# A nanobody against Lisr_2582, step by step

The target was the UPF0235 protein Lisr_2582 from Legionellales.

Target sequence: MSSQADNDWYKILTDGIELFLYIKPGSKKNEIIGLHAGKLKIKVNSPPQEGKANKVLIKFLSSKCNIPRSRFILRKGENSRIKTLFIHCEPRQIFSALKKDLLNL

Starting nanobody, numbered sequentially along the chain: EVQLVESGGGVVQPGGSLRLSCAASGSIFSRYDSAWYRQAPGKQRELVALISRGGSTSSADSVKGRFTISRVNAKDTVYLQMNSLRPEDTALYYCYMINPRIGLFEEYWGQGTLVTVSS

Predicted complex (target, then binder):
């Protein structure tokens, strides 16, 4: 039985895209590593201290997608590994930027 | 390979209505999020309305209340009902489908169907 839940890491909106993320701090580098309970699992090179992982995460995705950091809005999960991140962009910018990572997992 | 075939475009007067259809072939349609984009001459392609594989919808502010996206998975078809059309809605309308899976990235575009709103 195939599951549609395998692609629950995003929600396309007409003014942008929401990403549903599972964040693992304390890594040696920033990288997308797969899924965790349907959420996009991202290791970040940051101490686990409150707020620092969020800044590193946004900086990582901003650079990867070539989208200014001001377009990123953390909607849920400021102090949680599970985060909802809204990006005010054309949603295809995210899909294009992540295509290589998704194909290589 | 998946092919998307749009239909329903044409010339209408302001205030008129059109219904666009996009039929998918070659894959299981229910696995895709779908959208309509449009591109007017000299402008960038923009998202008009979207419908998730689960049926959730949204639309751009410029068309909110006038355009409705829907899908019928049994017909492998997504629709765009366009009401109260305005000259600024004149554009080439593209069907879009996406399934960005781990290990397999699927993204498809139709060829476009032209909508002209003029008196």
């Amino acid at each position: 039985m195939s599951s549609q839940a395998d692609n629950d890491w995003y929600k396309i909106l007409t003014d942008g895209i929401e990403l549903f993320l599972y964040i693992k701090p304390g890594s040696k580098k920033n990288e997308i590593i797969g899924l965790h309970a349907g959420k996009l699992k991202i290791k970040v090179n940051s101490p686990p201290q409150e707020g620092k992982a969020n800044k590193v995460l946004i900086k990582f995705l901003s650079s990867k997608c070539n989208i200014p950091r001001s377009r990123f809005i953390l909607r849920k999960g400021e102090n949680s590994r599970i985060k909802t991140l809204f990006i005010h962009c054309e949603p295809r910018q995210i899909f294009s930027a992540l295509k290589k990572d998704l194909l290589n997992l | 390979e998946v092919q998307l075939v749009e239909s329903g475009g044409g010339v209408v007067q302001p205030g008129g209505s059109l219904r666009l259809s996009c039929a998918a072939s070659g894959s299981i349609f229910s696995r895709y999020d779908s959208a309509w984009y449009r591109q007017a001459p000299g402008k960038q392609r923009e998202l008009v309305a979207l419908i998730s594989r689960g049926g959730s919808t949204s639309s751009a502010d410029s068309v909110k209340g006038r355009f409705t996206i829907s899908r019928v998975n049994a017909k492998d078809t997504v629709y765009l009902q366009m009401n109260s059309l305005r000259p600024e809605d004149t554009a080439l309308y593209y069907c879009y489908m996406i399934n960005p899976r781990i290990g397999l990235f699927e993204e498809y575009w139709g060829q476009g169907t032209l909508v002209t709103v003029s008196s």

All structures and outcomes here were computed predictions, and none was measured in a laboratory.

## Step 1: P100G + L104Y + F105G

This variant ranked far below the starting design. In the binder's CDR3 loop, P100 had rested against target W9, Y10 and F95, and F105 against target F95, K99, L102 and L103, while L104 was peripheral. The variant could not be docked reliably, probably because the glycines removed hydrophobic surface and loosened the loop.

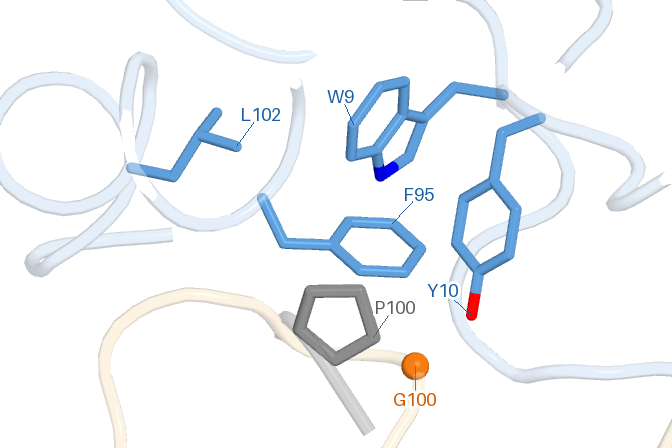
P100G beside target W9, Y10, F95 and L102, with the old side chain gray, the new one orange and the target's residues blue. Dashes in these pictures mark polar contacts in a single prediction; the text goes by what most predictions agree on, which may be fewer bonds.

## Step 2: D33N + S58D

Predicted affinity fell relative to the start. In CDR1, N33 kept the hydrogen bond to target Y10 but lost the packing against it. In CDR2, D58 added hydrogen bonds to target T14 but brought negative charge near target D15, a possible cost. Binder R53 traded its bond to Y10 for a salt bridge with target D8.

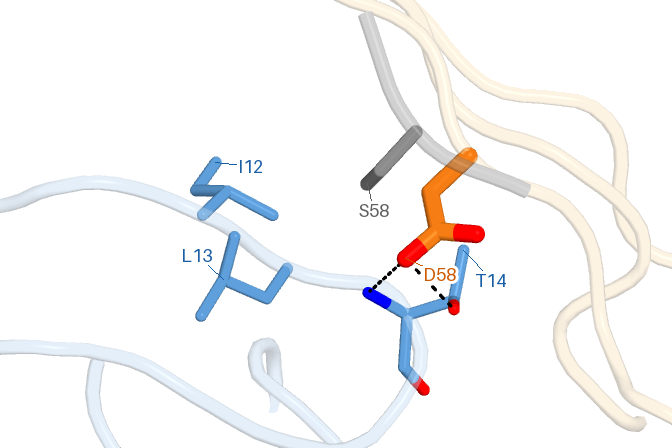
S58D near target I12, L13 and T14.

## Step 3: S30G + I102M + G103N

The trio underperformed the start in silico. Binder position 30 had only grazed the target. M102 kept isoleucine's contacts with target L35 and L105 and reached L102. N103 retained the backbone hydrogen bond to target L102 and added a bond to the L105 backbone. These gains left the decline unexplained.

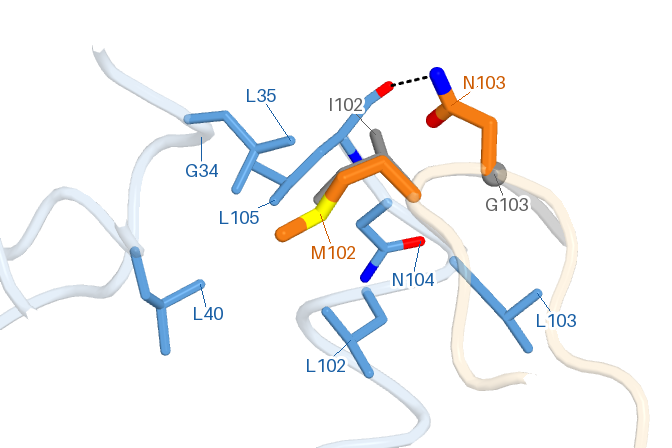
I102M + G103N near target L35, L102 and L105.

## Step 4: R53G + S59N

The ranking was essentially unchanged, and the start remained the current lead. G53 gave up arginine's contacts with target Q4, N7 and Y10, while binder position 59 still only brushed T14. The arginine therefore seemed dispensable in this background.

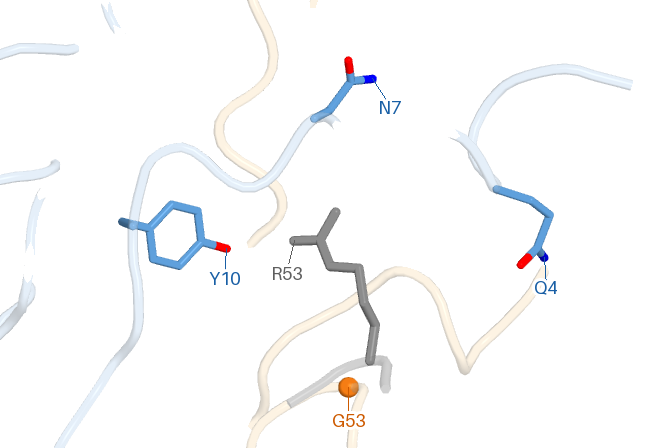
R53G opposite target Q4, N7 and Y10.

## Step 5: Y32F + S34L + P100L

This design ranked higher and became the current lead. Binder positions 32 and 34 made no lasting target contact before or after. L100 kept proline's packing on target W9, Y10 and F95, reached L102, and formed a backbone hydrogen bond to Y10. Leucine plausibly suited this nonpolar patch, and unlike proline it has a backbone NH to donate. The two CDR1 mutations could also have helped indirectly.

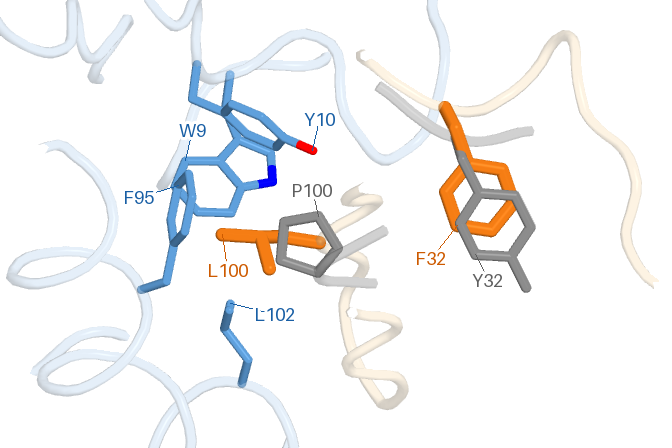
P100L + Y32F, with target W9, Y10, F95 and L102.

## Step 6: S56R + I98P + N99Y

Predicted affinity dropped sharply from the current lead. Binder R56 placed a positive charge near target K11, and Y99 lost asparagine's hydrogen bond to target N7. P98 still touched target F95, though proline may have distorted CDR3. Any of these could have contributed.

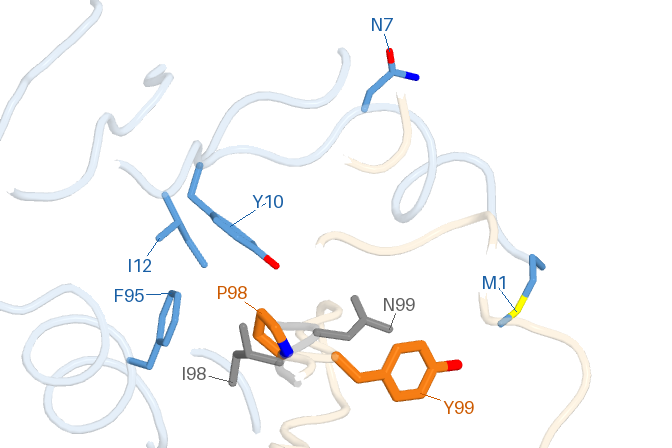
I98P + N99Y near target N7, Y10 and F95.

## Step 7: R53P + S58Y + I98T

These mutations ranked far below the current lead. Binder P53 lost the hydrogen bonds to target N7, and T98 lost contact with F95. S58 had hydrogen-bonded to target T14, whereas bulky Y58 lay against D15, G16, E90 and P91. The whole binder shifted, suggesting that the original fit could not accommodate this combination.

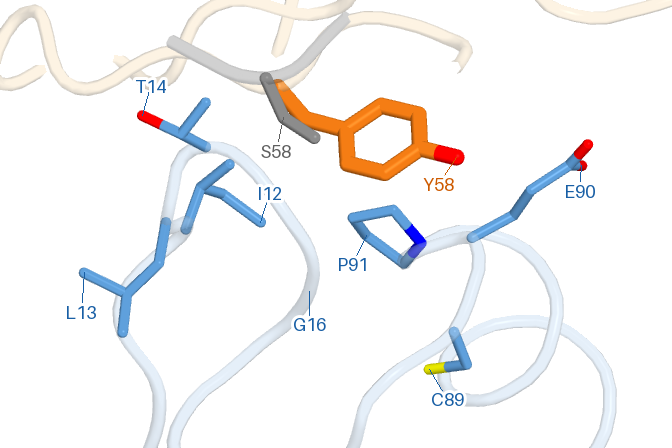
S58Y near target T14, G16, E90 and P91, with the old binder laid onto the new pose.

## Step 8: S58T + I102F

The pair was predicted to bind much more weakly than the current lead. Binder T58 bonded to the backbone of target L13 and T14 but lost the bond to T14's side chain. F102 kept target L35 and exchanged L105 for I33, D101 and L102. Framework Y37 also lost its hydrogen bond to target R92, so the larger side chains may have unsettled the wider interface.

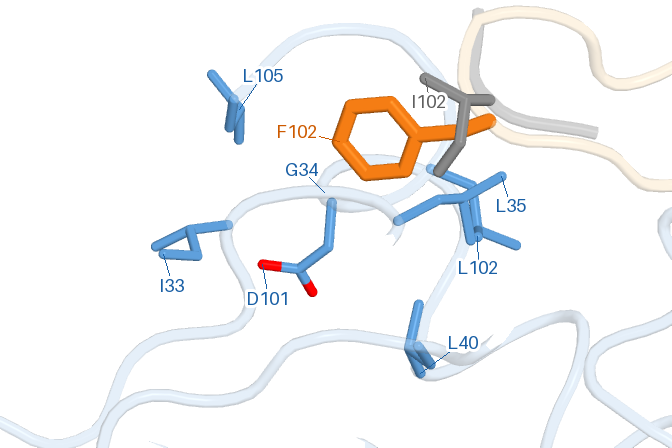
I102F among target I33, L35, D101, L102 and L105.

## Step 9: S58R + R101S + L104N

This variant underperformed the current lead by a wide margin. Binder R58 lost serine's hydrogen bonds to target T14 and approached the like-charged K11, the likeliest liability. S101 still touched target D6, and position 104 stayed at the fringe.

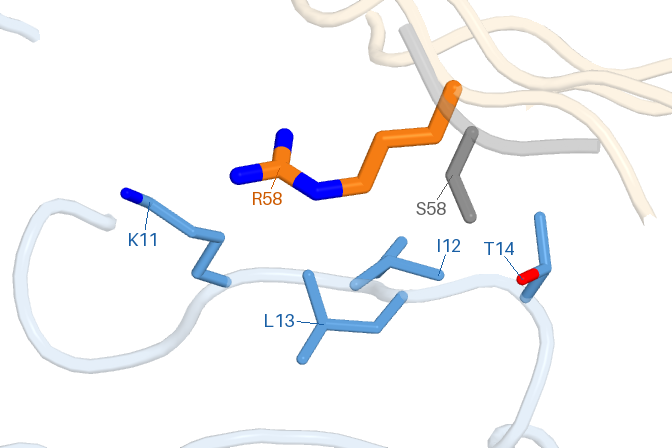
S58R near target K11, L13 and T14.

## Step 10: D33N + L50F

Predicted affinity fell below the current lead's. Binder N33 gained a hydrogen bond to target Y10 but no longer touched I12. F50 packed on I12 as leucine had, so its ring found no new partner. Binder R53 and Y96 lost packing on target N7 and F95, respectively, perhaps reflecting a poorer fit.

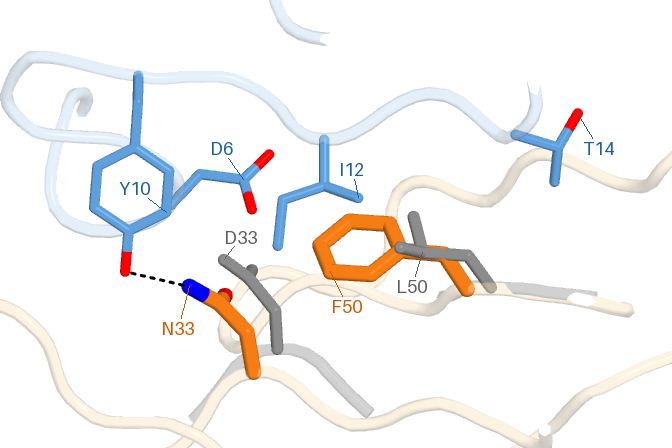
D33N + L50F near target Y10, I12 and T14.

## Step 11: D33E + G103N

The design ranked lower than the current lead. Binder E33 still touched target I12, and N103 again added a bond to the backbone of target L105. However, hydrogen bonds to target R92 and N7 disappeared elsewhere. Both variants carrying G103N had declined, hinting that glycine suited this position.

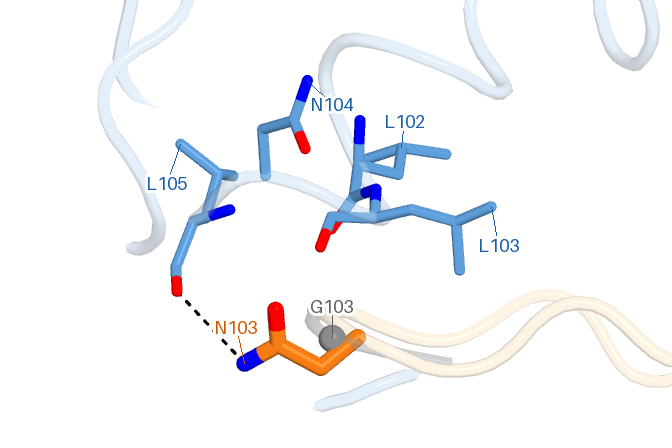
G103N beside target L102, L103, N104 and L105.

## Step 12: S58N + I98F

A steep fall in predicted affinity left the current lead in place. Binder N58 touched target T14 without serine's hydrogen bonds. F98 reached target I12 as well as F95, but binder Y96 lost its own contact with F95. Lost polar bonds and crowding were both plausible causes.

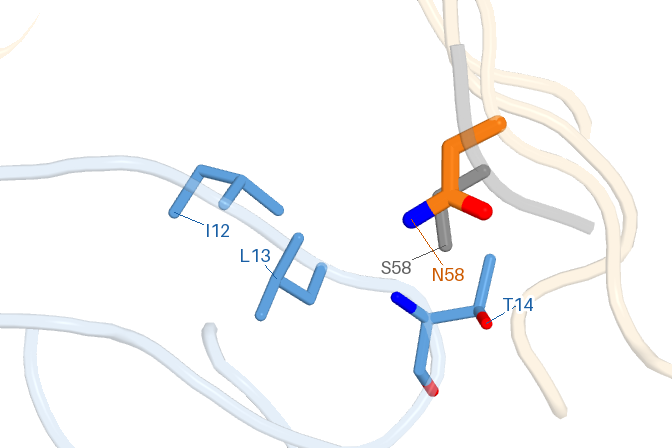
S58N near target I12, L13 and T14.

## Step 13: R53Y + R101E

This pair outperformed the current lead in silico and replaced it. Binder position 53 moved from target N7 to pack on Q4 and D8, hydrogen-bonding to the latter. E101 gave up arginine's contact with target D6, and binder D33 regained its bond to Y10. Tyrosine's ring and hydroxyl may have suited the target's polar N-terminal stretch, but the charge reversal at 101 could also have mattered.

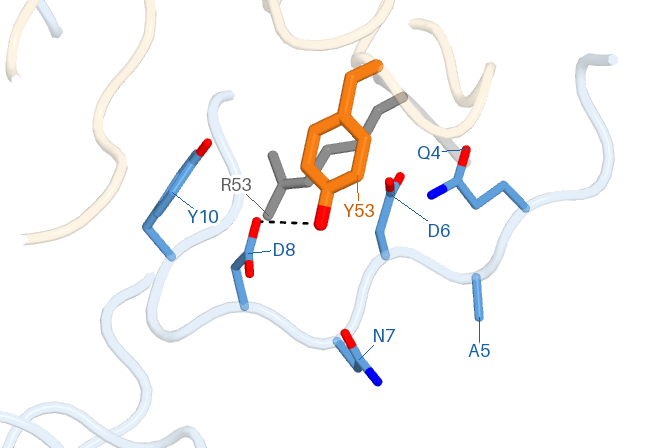
R53Y near target Q4, N7, D8 and Y10.

## Step 14: L50F + Y53N + I98V

The variant ranked far beneath the current lead. Binder N53, shorter than tyrosine, lost the contacts with target Q4 and D8. F50 and V98 kept their partners, target I12 and F95, but binder S58 lost its hydrogen bonds to T14. The disruption thus extended beyond the mutated sites.

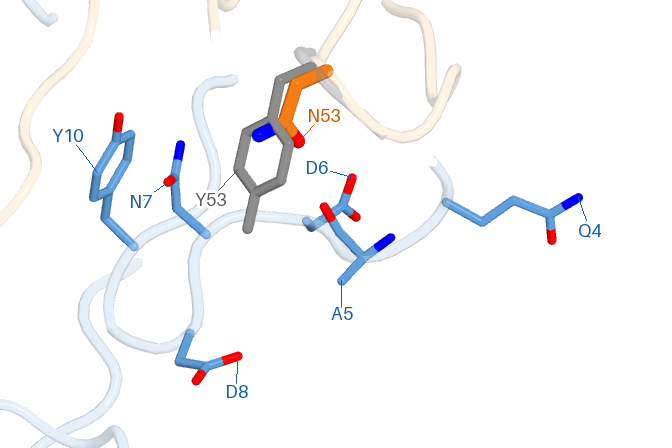
Y53N opposite target Q4, N7 and D8.

## Step 15: D33N + Y53R + S58D

Predicted affinity rose, and this became the current lead. Binder R53 formed a salt bridge with target D8 in place of tyrosine's hydrogen bond. N33 kept the bond to target Y10, and D58 bonded to and packed on T14 despite the nearby D15.

The same residues at 33, 53 and 58 had ranked lower in step 2, with similar contacts. The background now included Y32F + S34L + P100L + R101E, so their value apparently depended on the rest of the binder.

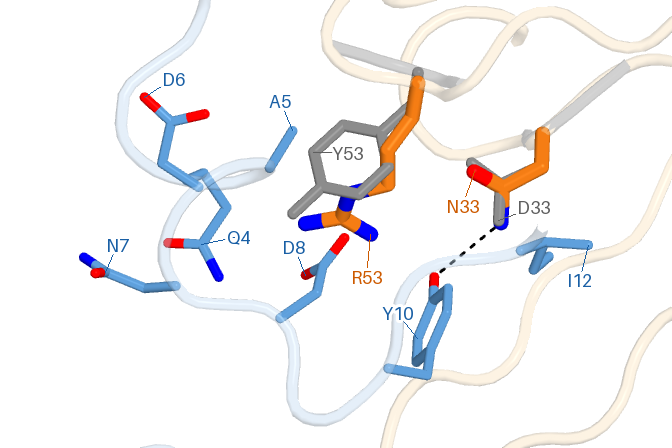
Y53R + D33N near target D8, Y10 and I12.

## Step 16: L50G + R53Q + D58R

This combination ranked much lower than the current lead and was not kept. It removed the binder side chains that had packed on target I12 and L13, paired with D8 and bonded to T14. No reliable pose emerged, plausibly because three CDR2 contact points went at once.

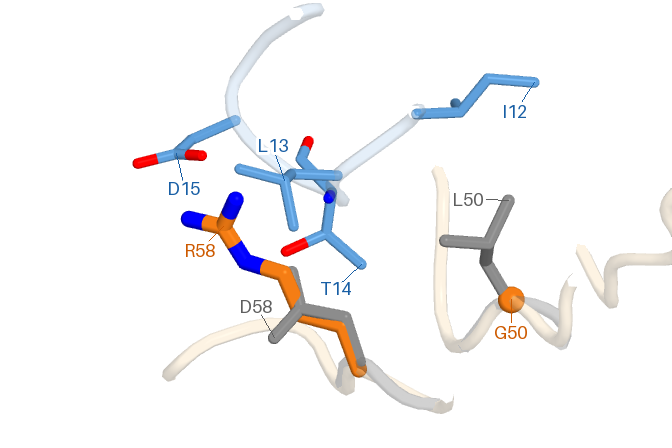
D58R + L50G near target I12, L13, T14 and D15, with the variant laid onto the earlier design's pose.

## What this target wants from a binder

The best design came from step 15 and carried Y32F + D33N + S34L + S58D + P100L + R101E. It ranked far above the start, with a confidently predicted interface.

Final sequence: EVQLVESGGGVVQPGGSLRLSCAASGSIFSRFNLAWYRQAPGKQRELVALISRGGSTDSADSVKGRFTISRVNAKDTVYLQMNSLRPEDTALYYCYMINLEIGLFEEYWGQGTLVTVSS

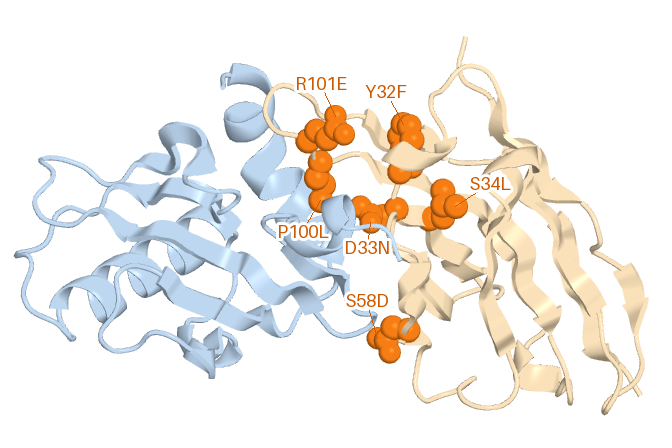
The final complex, with the target pale blue, the binder pale orange and side chains that differ from the start as orange spheres.

The predictions favored hydrophobic CDR3 side chains: binder I98, L100 and F105 around target F95, and I102 against W9, L35 and L105, with G103 bonding to the backbone of target L102. Binder Y37, Y96 and W109 met target R92, while L50 covered I12 and L13.

Around these, the predictions favored polar partners: asparagine or aspartate at binder 33 for target Y10, arginine or tyrosine at 53 for D8, and serine or aspartate at 58 for T14, depending on the background.

They disfavored variants with arginine near target K11, phenylalanine at binder 50 or 102, glycine replacing hydrophobic contact residues, or substitutions at I98 or G103. Because every step combined mutations, these remained patterns rather than isolated effects, and added contacts alone did not ensure a higher rank.